# An antibody Fv against a cartilaginous fish C-C motif chemokine

An arginine in a short helical stretch was the most distinctive residue of this site, with both antibody chains gathered around it. The target was a C-C motif chemokine from Chondrichthyes, possibly one domain of the full protein. All structures and binding outcomes here were computed, and none was measured.

Target sequence: MSALRKLVVTLLFSMLMLNMLDDSAFALDCCLRYSNKRLPFRLISGYVQQQSNEICDIDAIVFYTVGDQAICANPDSRWVKVALKLMSKKLEEMSLD

Starting Fv: VH: QVQLQQSGAELVRPGTSVKISCKASGYDFSRGLMGWVKQRPGHGLEWIGDITPRNGKTNYNEKFKGKATLTADTSSSTAYMQLSSLTSEDSAVYFCATEIYDTTYWGQGTTLTVSS VL: DIQMTQSSSSFSVSLGDRTTITCKASEDLHGYLAWFQQKPGNAPRLLISGSTDLETGVPSRFSGSGSGKDYTLSITSLQTEDVATYYCQQTKTKVLTFGGGTKLEIK

Here is the predicted structure of the unmutated complex.
């Protein structure tokens, strides 16, 4: 309601849009479209699963790189399924050590 | 637009150390992974290691542990490789290379000659 | 470490011909393989990532294929500017490894 609240919301939204300068389909803290790039397994530091909702209307795997960048990946892509399988195997091996 | 500018050629004596620099421009240095590669005359390419400038984390080829030390200065967008206890086997061209997503960009190379 | 083998160290190929360069890994790479071109006096240049993904600005006569342990770089209609050494690189593990290189020459 206040002008300050509107200004803060506008600034936050603008800063989110500026973060898309990294060829990211990532906005509003979610993926809006998929990257066309295959991310090397060695550069993946982690991931989260995005389920579609009213704002973020696609399912995605959000990979995070060692450089702390978000990469939006299609869960149905073969390379994504392979990457997730390798991540799962790596974590299992670390727990056995 | 991405550019990696390496320091100039070095002629050094055995047993000394050398520090090669790689200055990055045209991208956010903290987001890349900076690697280093050795190429001896008549030999192929050999990965030395890499550094994540954002947090200073390194991965080394076991062959180069104790030989190479990788550092990065995010304020100057510059990566460094120090080679210690130099021998004639260290004479080579050394490249820095940054990985950004699925793309790799290379420096121009730095020739190191270790001569008595 | 994953060992990368390029069985041929050099080829002589006629201008305009098709050629292939092969690369074999000691374990399954799951497509995590790159191809680089290097001309004398220059740094390597990325041609293909993810075994098949052509880098921006690389001519379409270059293509990559393969799976598991066996990968191939193909060059159709060879040009004089394609005279170079070609390296494969596995990108699966933390420590990268290269093949020994294949030098391509014109007859």
């Amino acid at each position: 309601m206040s002008a300050l609240r509107k200004l803060v919301v506008t600034l936050l939204f603008s800063m989110l849009m500026l973060n898309m300068l990294d060829d990211s389909a990532f906005a509003l803290d979610c993926c809006l479209r998929y990257s066309n790039k295959r991310l090397p397994f060695r550069l993946i530091s982690g991931y989260v699963q995005q389920q579609s909702n009213e704002i973020c209307d696609i399912d995605a795997i959000v990979f995070y790189t060692v450089g702390d960048q978000a990469i939006c990946a299609n869960p149905d892509s073969r390379w994504v399924k392979v990457a997730l399988k390798l991540m799962s195997k790596k974590l299992e091996e670390m727990s056995l050590d | 637009q991405v550019q990696l500018q390496q320091s100039g050629a070095e002629l050094v004596r055995p047993g000394t150390s050398v520090k090669i620099s790689c200055k990055a421009s045209g991208y956010d240095f903290s987001r890349g992974l900076m690697g280093w590669v050795k190429q001896r005359p008549g030999h192929g390419l050999e990965w030395i290691g890499d550094i994540t400038p954002r947090n200073g984390k390194t991965n080394y080829n076991e062959k180069f542990k104790g030989k190479a030390t990788l550092t990065a200065d995010t304020s100057s967008s510059t990566a460094y490789m120090q080679l210690s206890s130099l021998t004639s086997e260290d004479s080579a061209v050394y490249f820095c290379a940054t990985e950004i997503y699925d793309t790799t960009y290379w420096g121009q190379g730095t020739t190191l000659t270790v001569s008595s | 470490d994953i060992q990368m083998t390029q069985s041929s160290s050099s080829f002589s190929v006629s201008l305009g011909d098709r050629t292939t360069i092969t690369c074999k890994a000691s374990e399954d790479l799951h497509g995590y393989l790159a191809w680089f071109q290097q001309k004398p006096g220059n740094a390597p240049r990325l041609l293909i990532s993810g075994s098949t993904d052509l880098e921006t600005g690389v001519p379409s006569r270059f293509s990559g294929s393969g799976s598991g342990k066996d990968y191939t770089l193909s060059i159709t209609s060879l040009q004089t500017e394609d005279v170079a050494t070609y390296y494969c690189q596995q990108t699966k593990t933390k420590v990268l490894t290269f093949g020994g290189g294949t030098k391509l020459e014109i007859k």

Numbering runs sequentially along each chain. Binder residues are marked VH or VL, and unmarked residues belong to the target.

The central arginine, Arg42, formed salt bridges with VH Asp50 and VH Glu99, lay against VL Leu96, and hydrogen-bonded to the CDR-L3 backbone. On one side, CDR-L1 covered a hydrophobic patch made of Pro40, Phe41, Val82 and Leu86. On the other, VH met the Val66 loop, the strand residues Asp68, Gln69 and Ile71, and the loop residue Lys37.

Each variant was built on the baseline, the best design up to that point, and compared with it.

## The Gln69 strand and the VL loops

The predicted effect of VH Arg31 to Tyr with VL Ser51 to Trp was detrimental. VH Arg31, in CDR-H1, had rested against Gln69, while VL Ser51, in CDR-L2, had no steady contact. The variant could not be placed reliably, so it was unclear whether either ring was hard to accommodate.

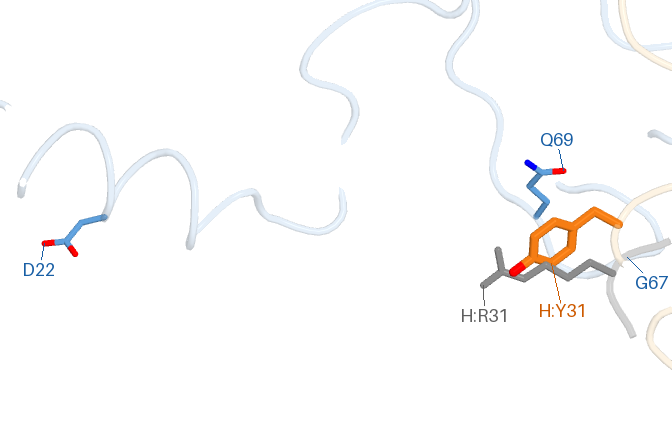
VH Arg31 to Tyr near Gly67 and Gln69, with the old side chain gray, the new one orange and target residues blue. These views use one predicted model apiece and draw its polar contacts as dashes; the text counts only contacts that most of the models share.

With VH Tyr101 to Asn and VL Lys92 to Trp, the complex was predicted to form less readily. VH Tyr101, in CDR-H3, had covered Lys37, Gln69 and Ile71 and hydrogen-bonded to Gln69. VL Lys92 had only grazed Phe41 and Arg42. A small, polar asparagine may have covered Ile71 poorly, but the binding geometry was uncertain and the tryptophan could equally have been responsible.

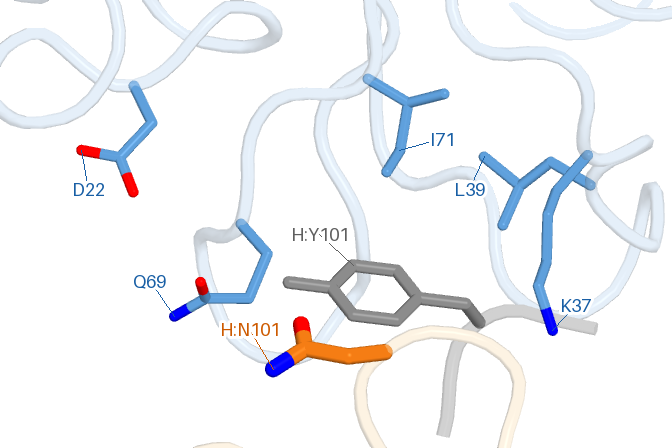
VH Tyr101 to Asn beside Lys37, Leu39, Gln69 and Ile71.

Given VH Arg31 to His alone, the variant was expected to surpass the baseline, and it became the new one. Histidine kept the contact with Gln69. Elsewhere, VH Asp102 gained packing, a salt bridge and a backbone hydrogen bond with Arg38, while VH Tyr101 left Gln69 and VH Leu33 left Leu43. The compact ring may have let VH settle differently.

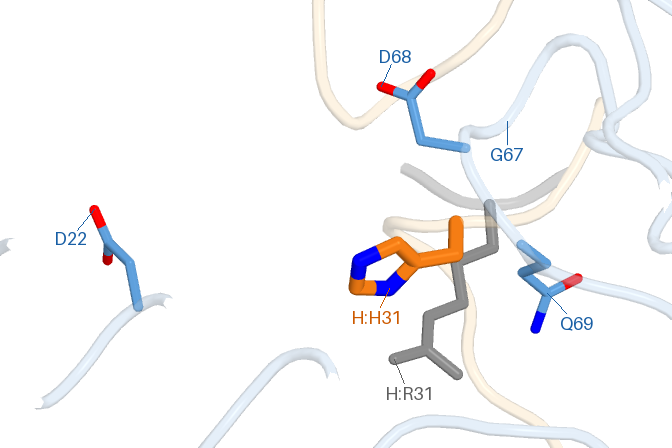
VH Arg31 to His beside Gly67, Asp68 and Gln69.

Predicted binding after VH Tyr101 to Phe with VL Tyr32 to Lys was sharply reduced, though no dependable structure emerged. VH Tyr101 had been lying on Lys37 and Ile71, and VL Tyr32 on Pro40, Phe41 and Leu86. Putting a charge in place of a ring on that hydrophobic patch was the likelier cause, but neither mutation was isolated.

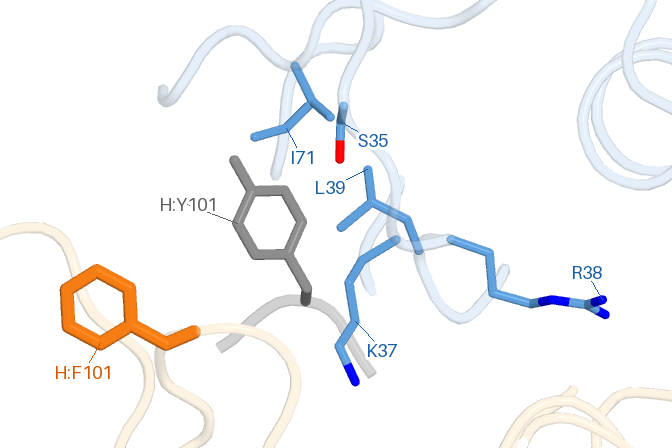
VH Tyr101 to Phe near Lys37, Leu39 and Ile71, with the variant laid onto the earlier design's pose.

## Arg42 and the VH loops

In this binder, VH Asp50 to Ser greatly reduced modelled binding and left the docking uncertain. The CDR-H2 aspartate had formed a salt bridge with Arg42, which a neutral serine cannot do. Since nothing else was mutated, this suggested that VH Glu99 was not enough as the arginine's only acidic partner.

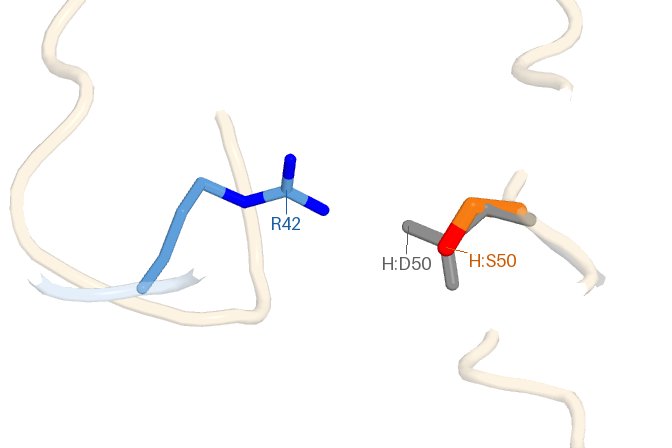
VH Asp50 to Ser beside Arg42, with the variant laid onto the earlier design's pose.

VH His31 to Thr came out behind the baseline in the prediction. Threonine still touched Gln69, and VH Leu33 returned to Leu43. However, VH Asp102 lost its salt bridge with Arg38, and VL Lys92 lost its backbone hydrogen bond with Arg42. Arginine, histidine and threonine had all reached Gln69, so that contact alone did not explain the preference for histidine.

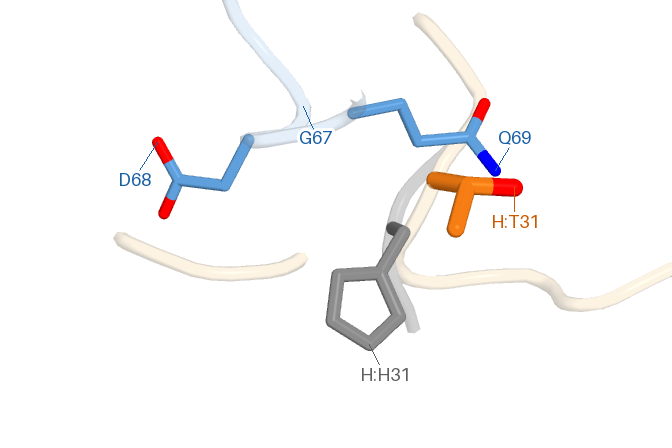
VH His31 to Thr beside Gly67, Asp68 and Gln69.

The computed effect of VH Thr52 to Ile with VH Tyr101 to Leu was favorable, and both were carried forward. Threonine had only brushed Val66 and Gly67, whereas isoleucine packed against Val66. Leucine kept the tyrosine's contacts with Lys37 and Ile71. Better nonpolar matching plausibly outweighed the packing lost between VH Arg54 and Asp68 and between VL His30 and Val82, though the credit could not be divided between the mutations.

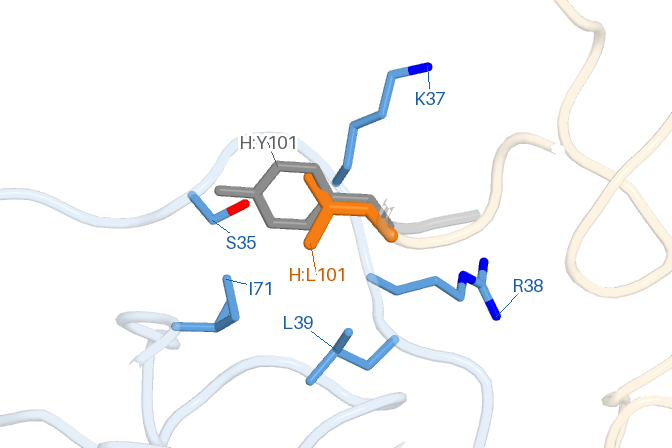
VH Tyr101 to Leu beside Lys37, Leu39 and Ile71.

## The Phe41 patch and Lys90

With VL Lys94 to Asp, the complex was predicted to form much less readily. This CDR-L3 lysine had sat near the like-charged Lys90 in the starting design, and aspartate did form a salt bridge there. But the position lost its backbone hydrogen bond to Arg42, and VH Asp102 came away from Arg38 and Pro40. Packing regained on Leu43, Asp68 and Val82 apparently did not compensate.

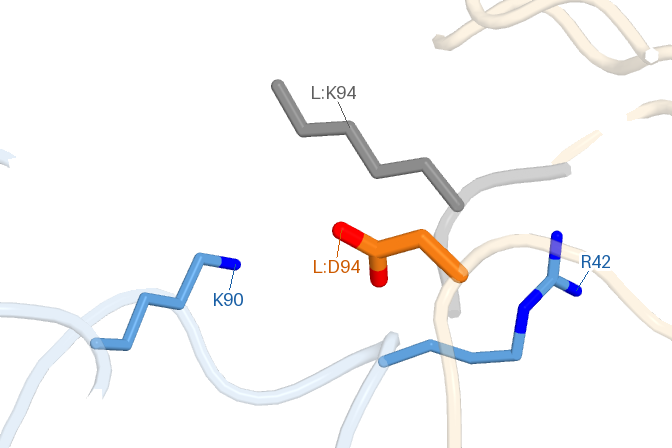
VL Lys94 to Asp with Arg42 and Lys90.

Given VL Tyr32 to Phe, the variant was expected to bind better than the baseline, and it took over. The ring still covered Pro40, Phe41 and Leu86, and VL His30 regained Val82. The hydroxyl had shown no hydrogen bond to the target, so removing it probably suited this nonpolar surface.

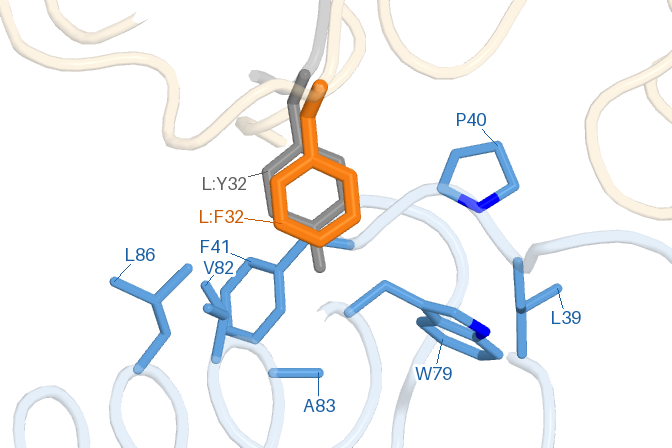
VL Tyr32 to Phe against Pro40, Phe41, Val82 and Leu86.

Modelled binding after VL Lys94 to Asp, repeated on this baseline, was greatly reduced. This time aspartate only skimmed Arg42 and Lys90. The backbone hydrogen bond to Arg42 vanished again, as did the hold of VH Asp102 on Arg38, while new packing appeared on Val66 and Leu39. Both attempts suggested that seating CDR-L3 on Arg42 mattered more than pairing with Lys90.

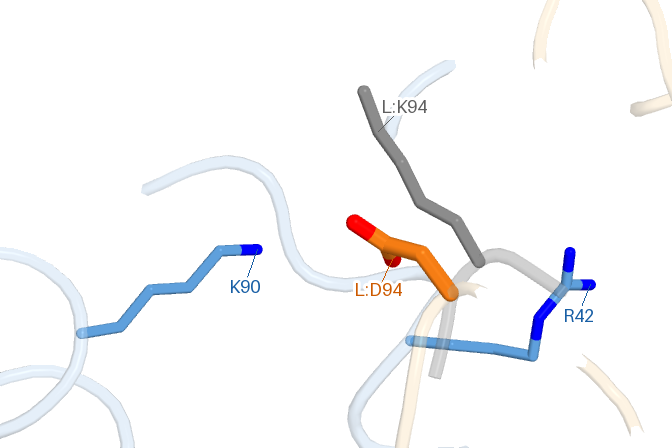
VL Lys94 to Asp near Arg42 and Lys90.

## The Lys37 to Pro40 loop and its neighbors

VH His31 to Asn with VL Gly50 to Glu greatly reduced predicted binding. Asparagine kept Gln69 but lost the contact histidine had by then made with Gly67. Glutamate packed against Arg38 and made a backbone hydrogen bond to it, where glycine had hardly reached. Meanwhile VH Asp102 left Arg38 and VH Leu101 left Lys37. The glutamate may have displaced CDR-H3, but its effect could not be separated from that of losing histidine.

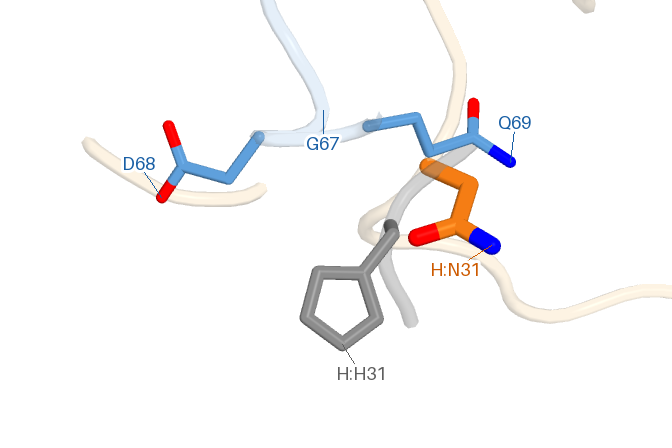
VH His31 to Asn beside Gly67, Asp68 and Gln69.

The combination of VH His31 to Lys, VH Leu101 to Tyr and VL Lys92 to Leu came out behind the baseline in the model. Lysine kept Gln69 but not Gly67. Tyrosine held Ile71 and traded Lys37 for packing and a hydrogen bond with Gln69. Leucine added Phe41 and preserved the backbone bond to Arg42. VH Asp102 shifted from Arg38 and Pro40 to Lys37. These mixed changes did not single out a cause.

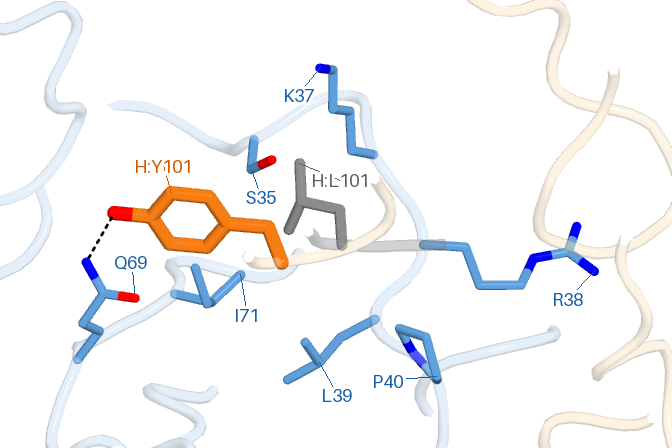
VH Leu101 to Tyr near Lys37, Gln69 and Ile71.

The predicted effect of VH Leu33 to Tyr, VH Leu101 to Lys and VL Thr91 to Asp was strongly detrimental. Tyrosine packed on Leu43, which leucine had only grazed. Lysine gave up Ile71 and scarcely met the like-charged Lys37. Aspartate kept threonine's Pro40 contact and backbone bonds to Phe41 and Arg42, and added packing on Arg42, but VH Glu99 lost its salt bridge to that arginine. VH His31 also left Gly67 and Gln69. Uncovering Ile71 and disturbing the Arg42 pairing were both plausible costs.

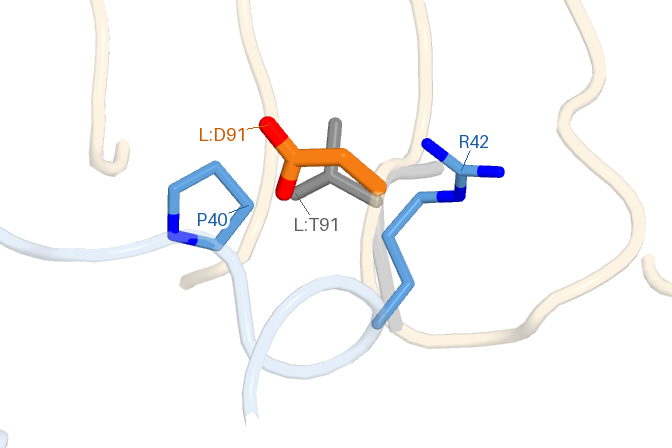
VL Thr91 to Asp beside Pro40 and Arg42.

With VH Ser30 to Thr, VL His30 to Tyr and VL Glu55 to Lys, the complex was predicted to form more readily, and all three entered the baseline. Threonine lightly touched Gly67, where serine had no steady contact. Tyrosine covered Val82 and Leu86 as histidine had, perhaps more fully. Lysine gave up the glutamate's salt bridge with Lys37 and found no steady partner. VH His31 left Gly67 but hydrogen-bonded to Gln69, and VH Leu33 packed on Leu43 and Val66. No single mutation could be credited. VH Asp102 lost Arg38 here too, so that loss did not always mean weaker predicted binding.

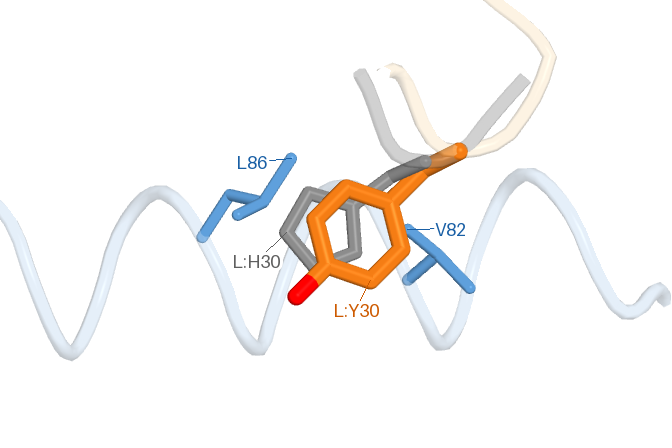
VL His30 to Tyr against Val82 and Leu86.

Given VH Asp102 to Met, the variant was expected to fall short of the baseline. Aspartate had rested only on Lys37, whereas methionine spread over Lys37, Arg38, Leu39 and Ile71. Yet VH Leu101 lost Lys37, and VH Arg54 exchanged its salt bridge with Asp68 for a hydrogen bond to the Val66 backbone. Broader packing may not have repaid those losses and the removal of an acid beside a basic loop.

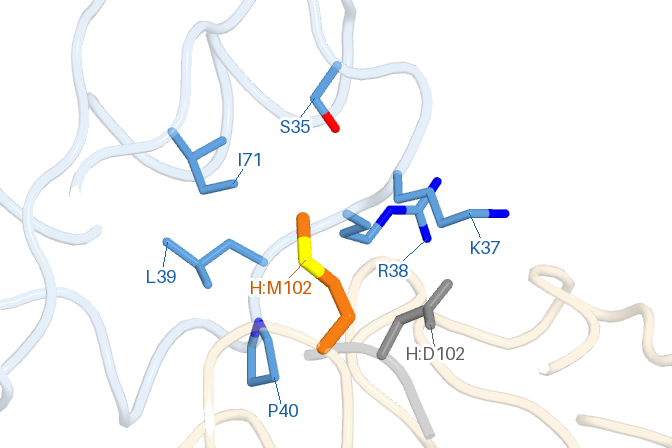
VH Asp102 to Met beside Lys37, Arg38, Leu39 and Ile71.

## The whole interface

The best design carried VH Ser30 to Thr, Arg31 to His, Thr52 to Ile and Tyr101 to Leu, together with VL His30 to Tyr, Tyr32 to Phe and Glu55 to Lys. It was predicted to bind far better than the starting Fv, with a confidently modelled interface.

Its sequence: VH: QVQLQQSGAELVRPGTSVKISCKASGYDFTHGLMGWVKQRPGHGLEWIGDIIPRNGKTNYNEKFKGKATLTADTSSSTAYMQLSSLTSEDSAVYFCATEILDTTYWGQGTTLTVSS VL: DIQMTQSSSSFSVSLGDRTTITCKASEDLYGFLAWFQQKPGNAPRLLISGSTDLKTGVPSRFSGSGSGKDYTLSITSLQTEDVATYYCQQTKTKVLTFGGGTKLEIK

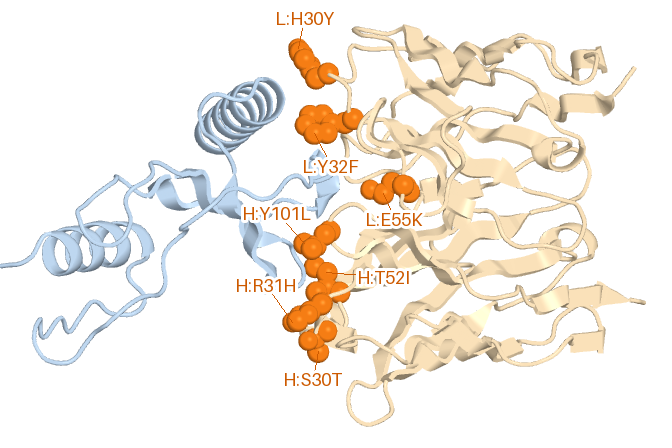
The final complex, with the target pale blue, the binder pale orange and side chains that differ from the start shown as orange spheres.

The predictions favored a binder built around Arg42, with acids at VH 50 and 99, leucine at VL 96, and the backbone of VL 91 to 94 hydrogen-bonded to the target. On the Pro40, Phe41, Val82 and Leu86 patch they favored aromatic rings, with phenylalanine at VL 32 and, less certainly, tyrosine at VL 30.

Across VH, the preferred design used aliphatic side chains at 33, 52 and 101 to cover Leu43, Val66, Leu39 and Ile71, and histidine at 31 against Gln69. Complementary charges lined the edges, with VH Arg54 at Asp68, VL Asp53 at Arg38 and VH Asp102 beside Lys37.

The predictions argued most clearly against removing the acid at VH 50 or putting aspartate at VL 94, and also against threonine at VH 31 and methionine at VH 102. Lysine at VL 32 or VH 101 looked unsuitable, although each was tried only alongside other mutations. A new salt bridge or wider packing was no guarantee of better predicted binding when contacts elsewhere gave way.